Engineer: What surface does this nanobody cover on the Microvirga copper chaperone PCu(A)C?

Analyst: A patch of strands and loops, mixing hydrophobic side chains with accessible backbone. Nothing here has been made or tested; structures and binding effects alike are predictions.

Engineer: The target sequence is MDRSWRSLRFVVVSALFLAAGIFSEEVWAEEDYRITNEVVLSDVRVPPAKAGGWTRITFLLENRSAERVSFGGIAVAHAGQSRIVASLGNGSTTILGSISVAPGEVLSVDGEVLWIEVDGLTEDLRPGEEVEANVSFGTAAIPISLTVEERNRVSN

Our starting template is EVQLVESGGGLVQAGGSLRLSCAASGFTFGTRFEYWYRQAPGKEREWVAAIILGGLTYYADSVKGRFTISRDNSKNTVYLQMNSLKPEDTAVYYCNVNPLDSDYPLFKYWGQGTQVTVSS

This is the structural model for those sequences.
């Protein structure tokens, strides 16, 4: 029971669909992925996409360690490519092989000037579904399971 | 308070050189992107150069080989060395910075601009 709930996602505002039970108040919790004891991805967003298509992954990366780390990207299972993409500020982009993140730095992979572009999907990324991925740091590839963003539409 | 202070503009004859500076203050930049743009009278703002993560540099075709962007992180300053200047380089030059910090991912900082005038 206790281990199964450590990564529970909470909604601060859930006036529409509250889980039945004891919860008296919604608690917002960003989904965190601990890559090591001291390297954490948070606020991870994986938009849904169709097979044959693409998506863009965004997140915050915190290096809580005393050492510089080299972030090499996120490879998604059943995708053709996954690349770190940077905007040049002129409507064009370039691909980075890695990002060096200093001790104590929080890097914002914001989707505006920096993002992970995943293309050549061989399967759908469905809302709420978990997808297997590997996060690269130096020569290491660390497996994680990412949750595809829910598509809740309250207007249209 | 974040501030960008641009300097180094002026009047120069064609073939001459200028070095522009954009000094940032008000916070310590970690990982960041820095850009130079220019705007000539009656024209749209034009991208000139970028220096991004890892110190990688990129240039507009019109300035490649003549301009060099560089950065001194200890001074929070980005430079644009402009050599072999042409009358077509006459413009107001602006710097733009994106700090890629969790506190500032939603905004970009711009300097006030510095005038460069290249006479024939």
């Amino acid at each position: 029971m206790d281990r199964s709930w450590r990564s529970l996602r909470f909604v601060v505002v859930s006036a529409l669909f509250l889980a039945a039970g004891i919860f008296s108040e919604e608690v917002w919790a960003e989904e965190d992925y601990r890559i090591t004891n001291e390297v954490v991805l948070s606020d991870v967003r994986v938009p849904p996409a169709k097979a044959g298509g693409w998506t863009r992954i965004t997140f915050l990366l915190e290096n809580r360690s005393a050492e510089r780390v080299s972030f090499g990207g996120i490879a998604v299972a059943h995708a053709g490519q996954s690349r770190i993409v940077a905007s040049l500020g002129n409507g064009s982009t370039t691909i980075l092989g890695s990002i060096s993140v200093a001790p104590g730095e929080v890097l914002s992979v914001d989707g505006e000037v920096l993002w992970i572009e995943v293309d050549g999907l061989t399967e759908d990324l469905r809302p709420g579904e978990e997808v297997e991925a590997n996060v690269s740091f130096g020569t290491a590839a660390i497996p994680i399971s990412l949750t595809v963003e829910e598509r809740n539409r309250v207007s249209n | 308070e974040v501030q960008l202070v641009e300097s180094g503009g002026g009047l120069v004859q064609a073939g001459g050189s200028l070095r522009l500076s954009c000094a940032a203050s008000g916070f310590t930049f970690g990982t960041r992107f820095e850009y130079w743009y220019r705007q000539a009278p009656g024209k749209e703002r034009e991208w000139v150069a970028a220096i991004i993560l890892g110190g990688l540099t990129y240039y507009a075709d019109s300035v490649k080989g003549r301009f060099t962007i560089s950065r001194d992180n200890s001074k929070n300053t980005v430079y644009l060395q402009m050599n072999s200047l042409k009358p077509e380089d006459t413009a107001v030059y602006y710097c733009n910075v994106n700090p890629l910090d969790s506190d500032y991912p939603l905004f970009k900082y711009w300097g006030q601009g510095t005038q460069v005038t290249v006479s024939s």

Numbering runs sequentially along each chain, without an antibody scheme. Does changing the binder's Tyr35 to Thr, Ile52 to Arg and Asn98 to Lys do anything to binding?

Analyst: Yes, it greatly weakens predicted binding, leaving no reliable placement. In the template, CDR1's Tyr35 hydrogen-bonds to the backbone of target Ser87 and rests against Leu88 and Gly89. Threonine probably falls short, while the new charges in CDR2 and CDR3 would face largely nonpolar surface.

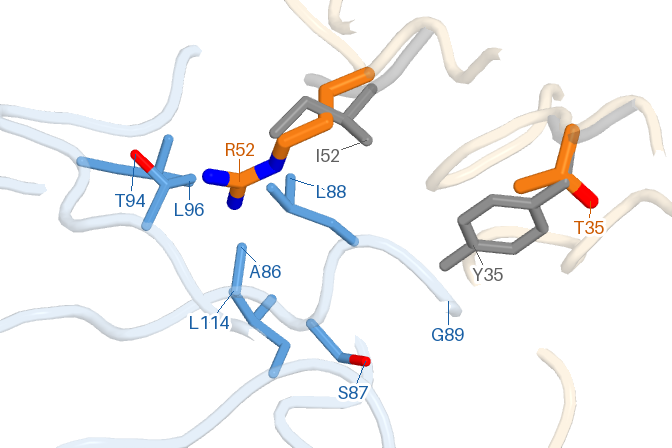
Ile52 to Arg and Tyr35 to Thr, overlaid on the template's pose near target Ser87, Leu88 and Gly89, with old side chains gray, new ones orange and target residues blue. In every panel, a dashed line is a polar contact in that particular model; some don't hold up in repeat predictions, and the text doesn't count them.

Engineer: Any benefit from Thr31 to Leu, Tyr58 to Leu and Ser102 to Val?

Analyst: None. They're a large predicted liability, and the complex becomes uncertain. CDR2 gives up the Tyr58 ring that lies against target Leu88, a possible cause, since Thr31 and Ser102 have little contact to lose.

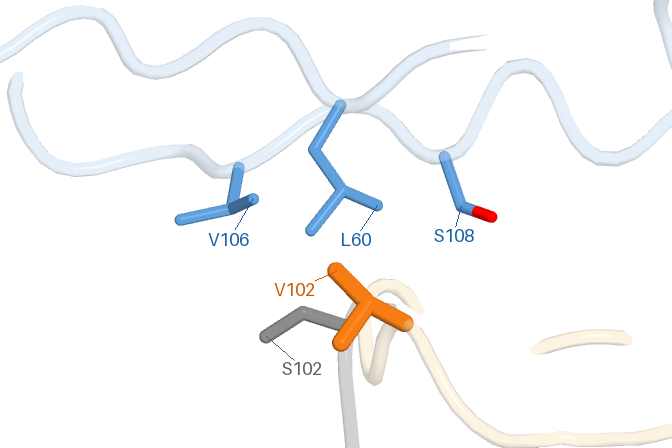
Ser102 to Val near target Leu60, Val106 and Ser108.

Engineer: Is Pro99 to Leu with Ser102 to Val better, worse or the same?

Analyst: Better, by prediction, so it becomes the template. Neither CDR3 position gains contact itself, but the binder's Leu100 now meets target Leu114, and Leu106 meets Glu112 and Val113, although Tyr35 loses its hydrogen bond. Removing proline may let the loop settle differently.

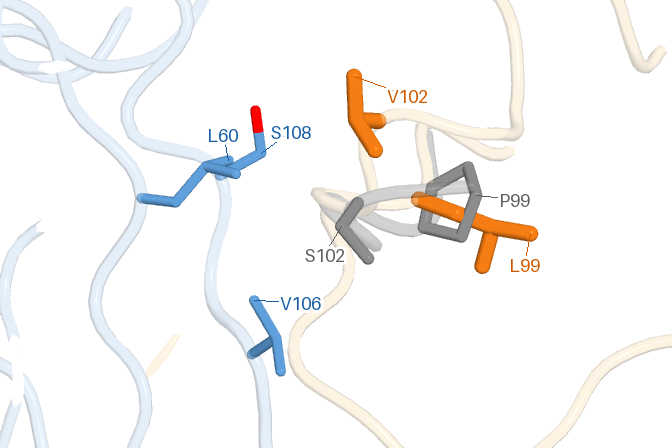
Ser102 to Val and Pro99 to Leu, with target Leu60, Val106 and Ser108.

Engineer: Would Thr31 to Asn, Glu34 to Met and Tyr58 to Phe leave it binding differently?

Analyst: Yes, far more weakly in the prediction, with no dependable arrangement. The template's Thr31 hydrogen-bonds to target Glu105 and touches Leu107, a fit asparagine may not reproduce. Phe58 also drops the hydroxyl that bonds to target Thr94; Glu34 has no steady partner.

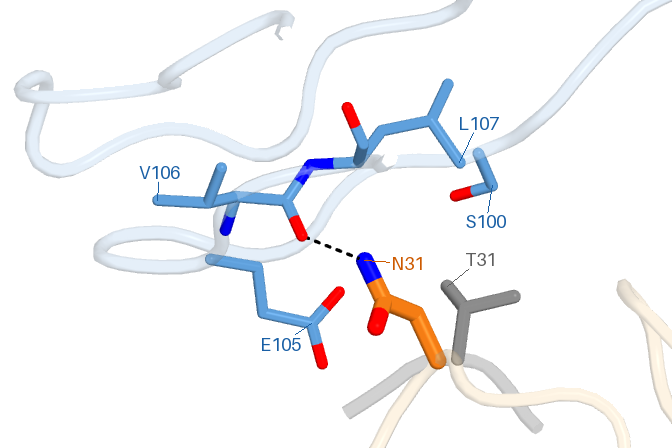
Thr31 to Asn near target Glu105 and Leu107.

Engineer: Do Phe33 to Ala and Tyr35 to Phe affect binding?

Analyst: Yes, they sharply weaken it as modelled, and no convincing complex emerges. Alanine removes the CDR1 ring covering target Ala86 and Val113, plausibly leaving a gap. Position 35 keeps its ring but loses its hydroxyl.

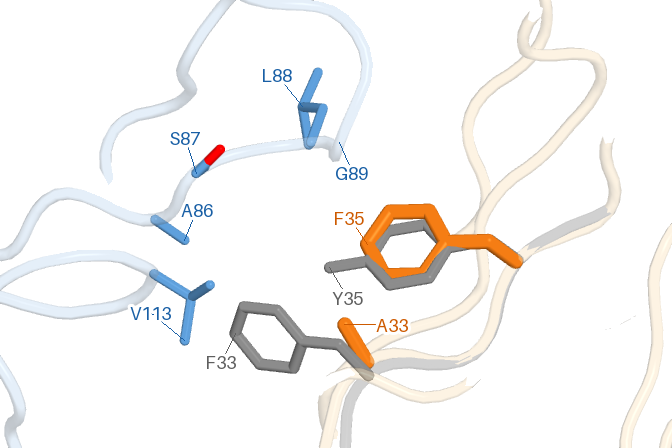
Tyr35 to Phe and Phe33 to Ala, overlaid on the template's pose near target Ala86, Leu88 and Val113.

Engineer: Anything gained from Phe33 to Gly and Leu106 to Ala?

Analyst: No, they're expected to cost a great deal, and the docking is unresolved. Both original side chains lean on target Val113, so shrinking them probably uncovers it from two sides.

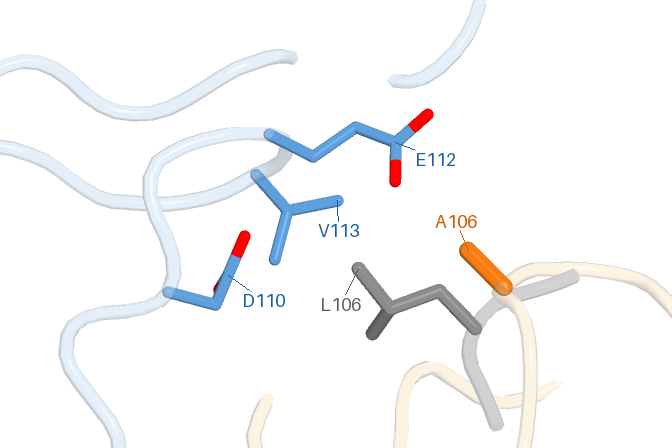
Leu106 to Ala, overlaid on the template's pose near target Asp110, Glu112 and Val113.

Engineer: How does a variant with Tyr58 to Phe, Asn98 to Trp and Pro105 to Asp compare?

Analyst: It's predicted to bind better and is carried forward. Where Asn98 only grazes target Val113, the broad tryptophan ring lies against both Val113 and Gly89. Phe58 stays on target Leu88 and Thr94 without the hydrogen bond, and Asp105 has no steady contact. The binder shifts, bonding Tyr35 to the backbone of target Gly89 and Thr31 to that of Ser108. Tryptophan is a plausible contributor, but isn't isolated.

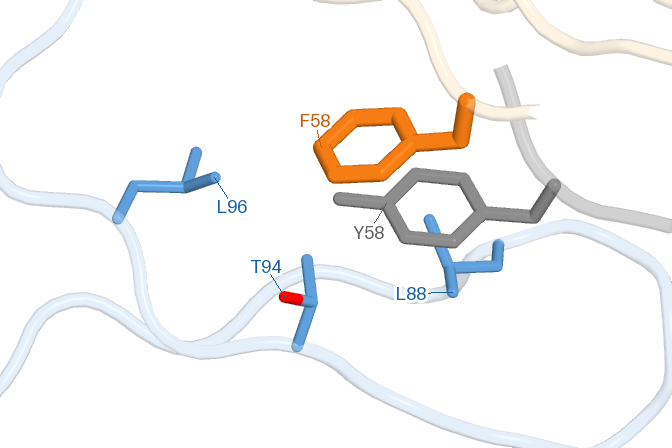
Tyr58 to Phe near target Leu88, Thr94 and Leu96.

Engineer: Would Ile52 to Thr, Gly54 to His and Leu56 to Trp change binding?

Analyst: Yes, it's computed to be much weaker, with no trustworthy placement. Leu56 sits against target Leu96, while Ile52 and Gly54 only skim the surface. Two added rings may crowd this CDR2 edge.

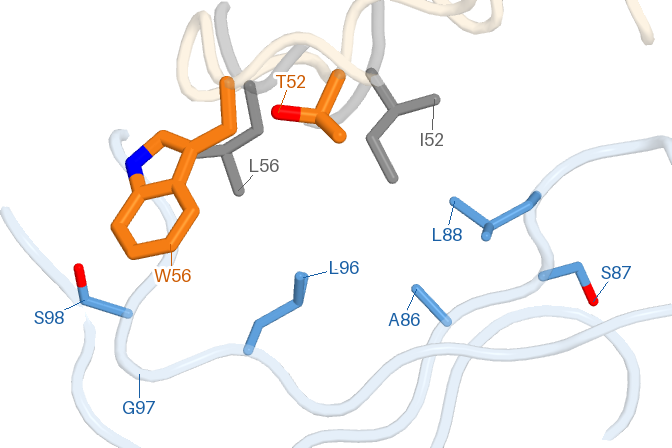
Leu56 to Trp and Ile52 to Thr, overlaid on the template's pose near target Ala86, Leu88 and Leu96.

Engineer: Do Leu53 to Asp and Phe58 to Tyr do anything?

Analyst: Yes, they weaken predicted binding greatly. CDR2's Leu53 nestles against target Ile99 and Leu114, whereas aspartate hardly engages, probably because a carboxylate suits that oily patch poorly. Tyr58 regains its hydrogen bond to target Thr94, without rescuing the variant.

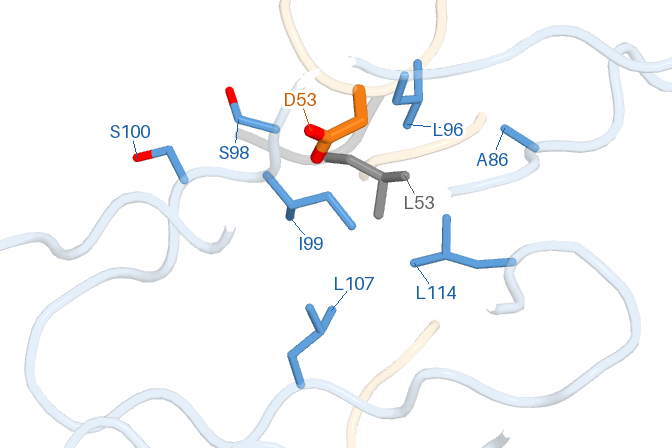
Leu53 to Asp near target Ile99, Leu107 and Leu114.

Engineer: Any benefit from Gly30 to Ser, Gly55 to Asp and Leu56 to Ala?

Analyst: Yes, a predicted benefit, making this the template. The contacts don't explain it: Ser30 and Asp55 have no steady partners, and Ala56 gives up most of leucine's contact with target Leu96. Replacing glycines might steady the loops.

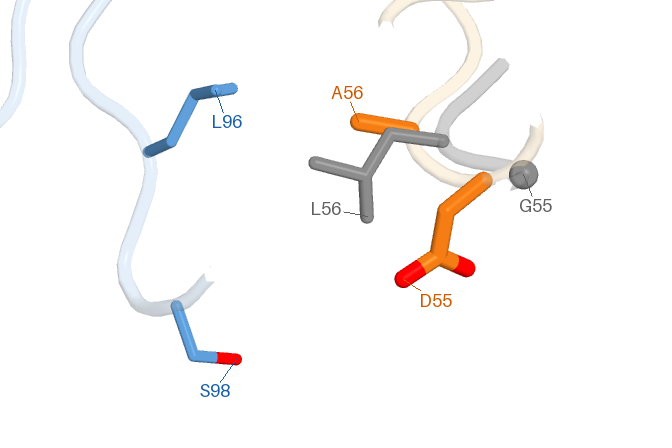
Leu56 to Ala and Gly55 to Asp near target Leu96 and Ser98.

Engineer: Is Phe33 to Trp, Phe58 to Val and Asp101 to Val better or worse?

Analyst: Far worse as modelled, with the binder's position in doubt. Tryptophan may overfill Phe33's place against target Val113 and Leu114, and Val58 offers Leu88 and Thr94 less surface. Asp101 bonds to target Ser108 through its own backbone, which valine could in principle keep.

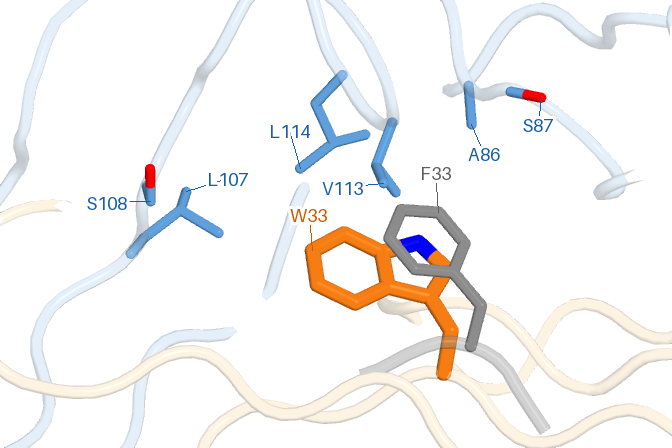
Phe33 to Trp near target Val113 and Leu114.

Engineer: Would Ser30 to Gly and Ile52 to Phe make a difference?

Analyst: Yes, much weaker binding is expected. Position 30 makes no steady contact either way. Phe52 presses on target Ala86, Leu88, Thr94 and Leu96, where isoleucine has little contact, but Tyr35 loses its bond to target Gly89 and Leu53 leaves target Leu114. The ring may wedge its neighbours away.

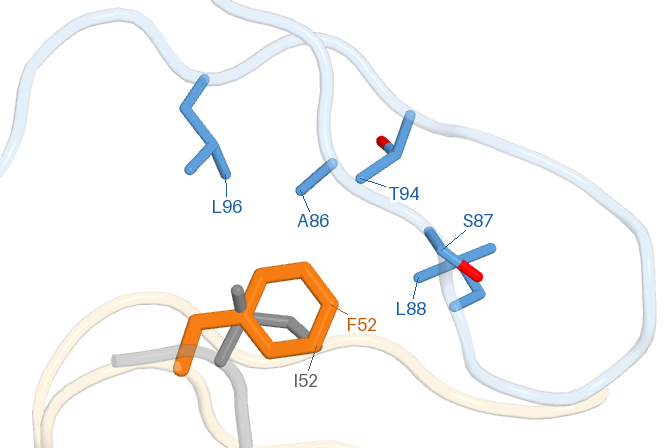
Ile52 to Phe near target Ala86, Leu88, Thr94 and Leu96.

Engineer: Do Leu100 to Ser, Asp103 to Arg and Leu106 to Met alter binding?

Analyst: Yes, they weaken it substantially in the prediction. Ser100 trades leucine's packing against target Ser108 and Asp110 for a hydrogen bond to Ser108. Arg103 finds no partner, while Met106 keeps target Val113. Tyr104 and Tyr35 lose their bonds to target Asp43 and Gly89, suggesting a wider disturbance.

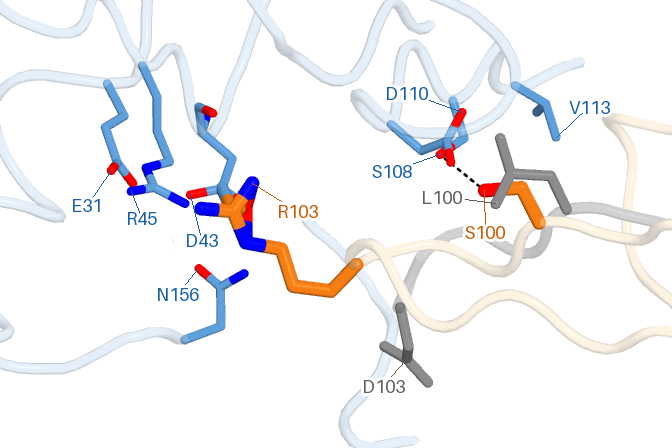
Asp103 to Arg and Leu100 to Ser, with target Asp43, Ser108 and Asp110.

Engineer: Any advantage in Tyr35 to Ala, Leu53 to Trp and Tyr104 to Asp?

Analyst: None. The computed penalty is large, and no clear complex forms. CDR3's Tyr104 bonds to target Asp43 and contacts Phe59, Leu60, Val109 and Asp110; aspartate would bring negative charge near two acids. Ala35 cannot supply tyrosine's hydrogen bond, and Trp53 may be too bulky for leucine's niche.

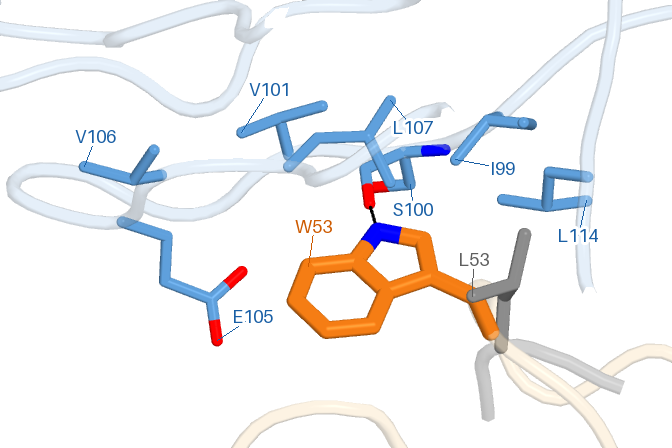
Leu53 to Trp near target Ile99, Leu107 and Leu114.

Engineer: Where do Thr31 to Arg, Asp101 to Gly and Asp103 to Glu leave us?

Analyst: Far worse off, by prediction. Arg31 forms a salt bridge with target Glu105, but positions 31 and 101 both lose their bonds to target Ser108, and Glu103 has no steady contact. The binder shifts, pulling Tyr35's bond and Trp98 off target Gly89. The charge pair apparently can't compensate.

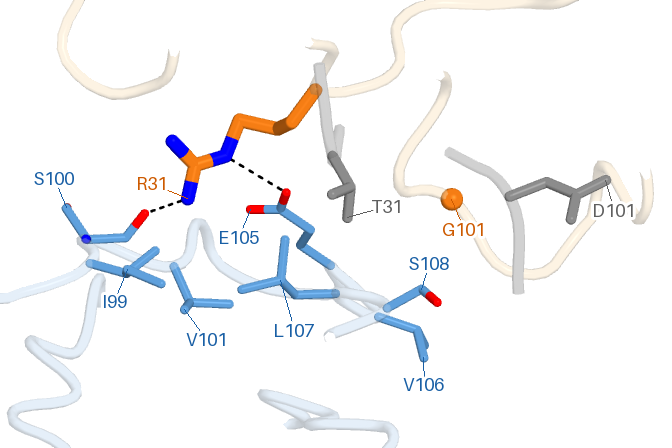
Thr31 to Arg and Asp101 to Gly near target Glu105, Val106 and Ser108.

Engineer: Would Phe58 to Tyr, Trp98 to Asn and Val102 to Trp bind differently?

Analyst: Yes, far more weakly as modelled. Trp102 keeps valine's contacts with target Leu60 and Val106 and adds Arg3, and Tyr58 bonds to Thr94. But Asn98 leaves target Gly89 and only brushes Val113, which fits the idea that a large ring helps there.

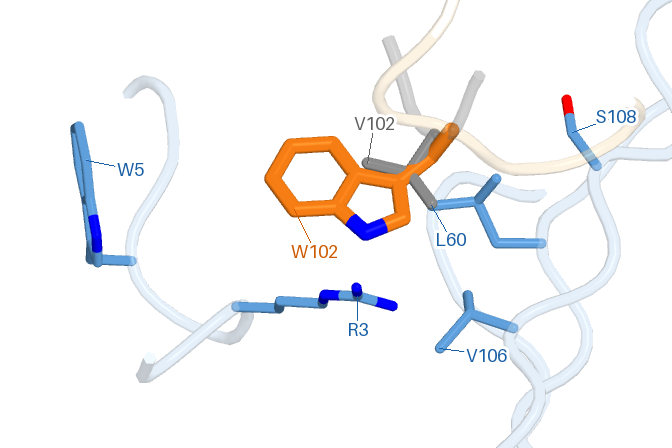
Val102 to Trp near target Arg3, Leu60 and Val106.

Engineer: Do Ile52 to Phe, Leu53 to Ser and Trp98 to Pro have any effect?

Analyst: Yes, predicted binding drops steeply, with no credible placement. Serine and proline probably cannot replace Leu53 on target Ile99, Leu107 and Leu114, or Trp98 on Gly89 and Val113. Phe52 may again add crowding.

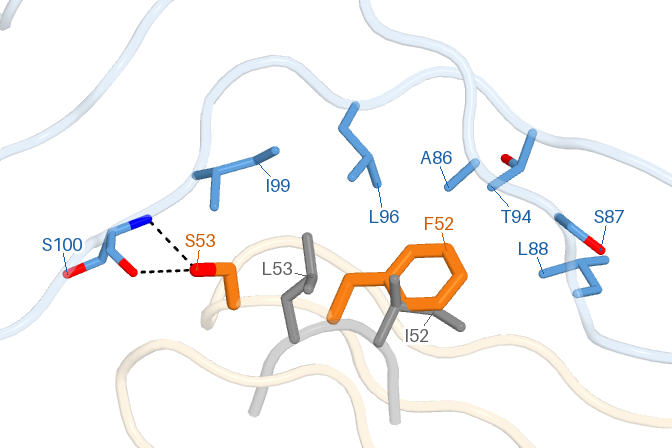
Ile52 to Phe and Leu53 to Ser near target Leu88, Leu96 and Ile99.

Engineer: Any gain from Ser30 to Gly, Ala50 to Gly and Leu106 to Ala?

Analyst: None. They're a heavy predicted liability, and the complex is uncertain. Alanine shortens the side chain touching target Val113. Ser30 and Ala50 have little contact, so the glycines may act by loosening the binder.

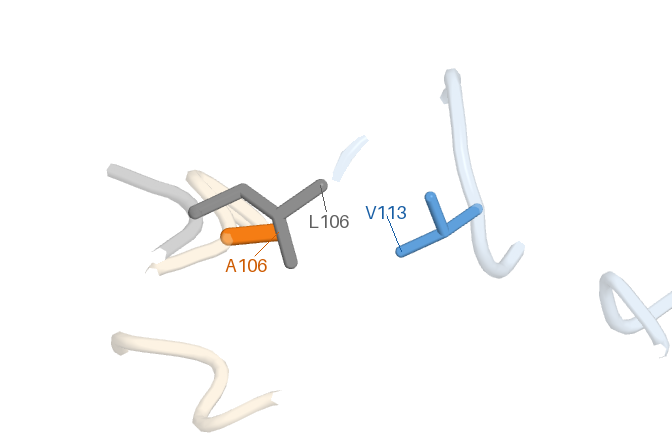
Leu106 to Ala, overlaid on the template's pose near target Val113.

Engineer: Which design is best overall?

Analyst: The template carrying Ser30, Asp55, Ala56, Phe58, Trp98, Leu99, Val102 and Asp105. It's predicted to bind far better than the start, with a confidently modelled interface.

Its sequence is EVQLVESGGGLVQAGGSLRLSCAASGFTFSTRFEYWYRQAPGKEREWVAAIILGDATFYADSVKGRFTISRDNSKNTVYLQMNSLKPEDTAVYYCNVWLLDVDYDLFKYWGQGTQVTVSS

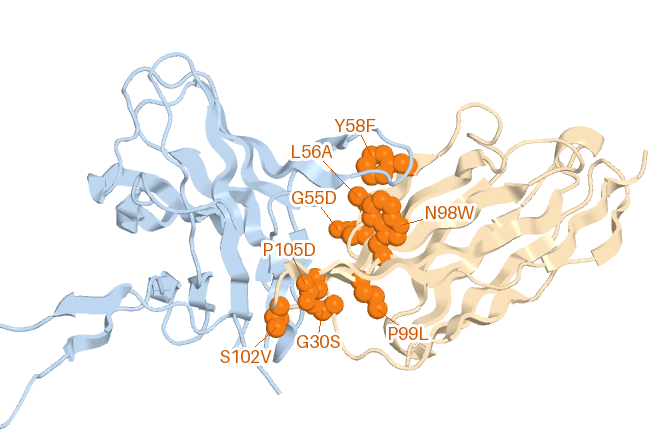
The final complex, with target pale blue, binder pale orange and side chains differing from the start as orange spheres.

Engineer: So what does this target want from a binder?

Analyst: The predictions favor well-fitted hydrophobic side chains: Phe33, Trp98 and Leu106 around target Val113, Leu53 against Ile99, Leu107 and Leu114, Phe58 over Leu88, and Val102 against Leu60 and Val106. Polar anchors hold them in place. The binder's Tyr35 and framework Tyr37 and Trp47 bond to the target backbone at Leu88 and Gly89, Thr31 and Asp101 to Ser108, and Tyr104 to Asp43.

Because substitutions came in groups, individual preferences remain inferences. The predictions argue against shrinking those hydrophobic residues, putting charge on the oily patches, adding bulk at position 52, or gaining a new contact at the expense of the backbone hydrogen bonds.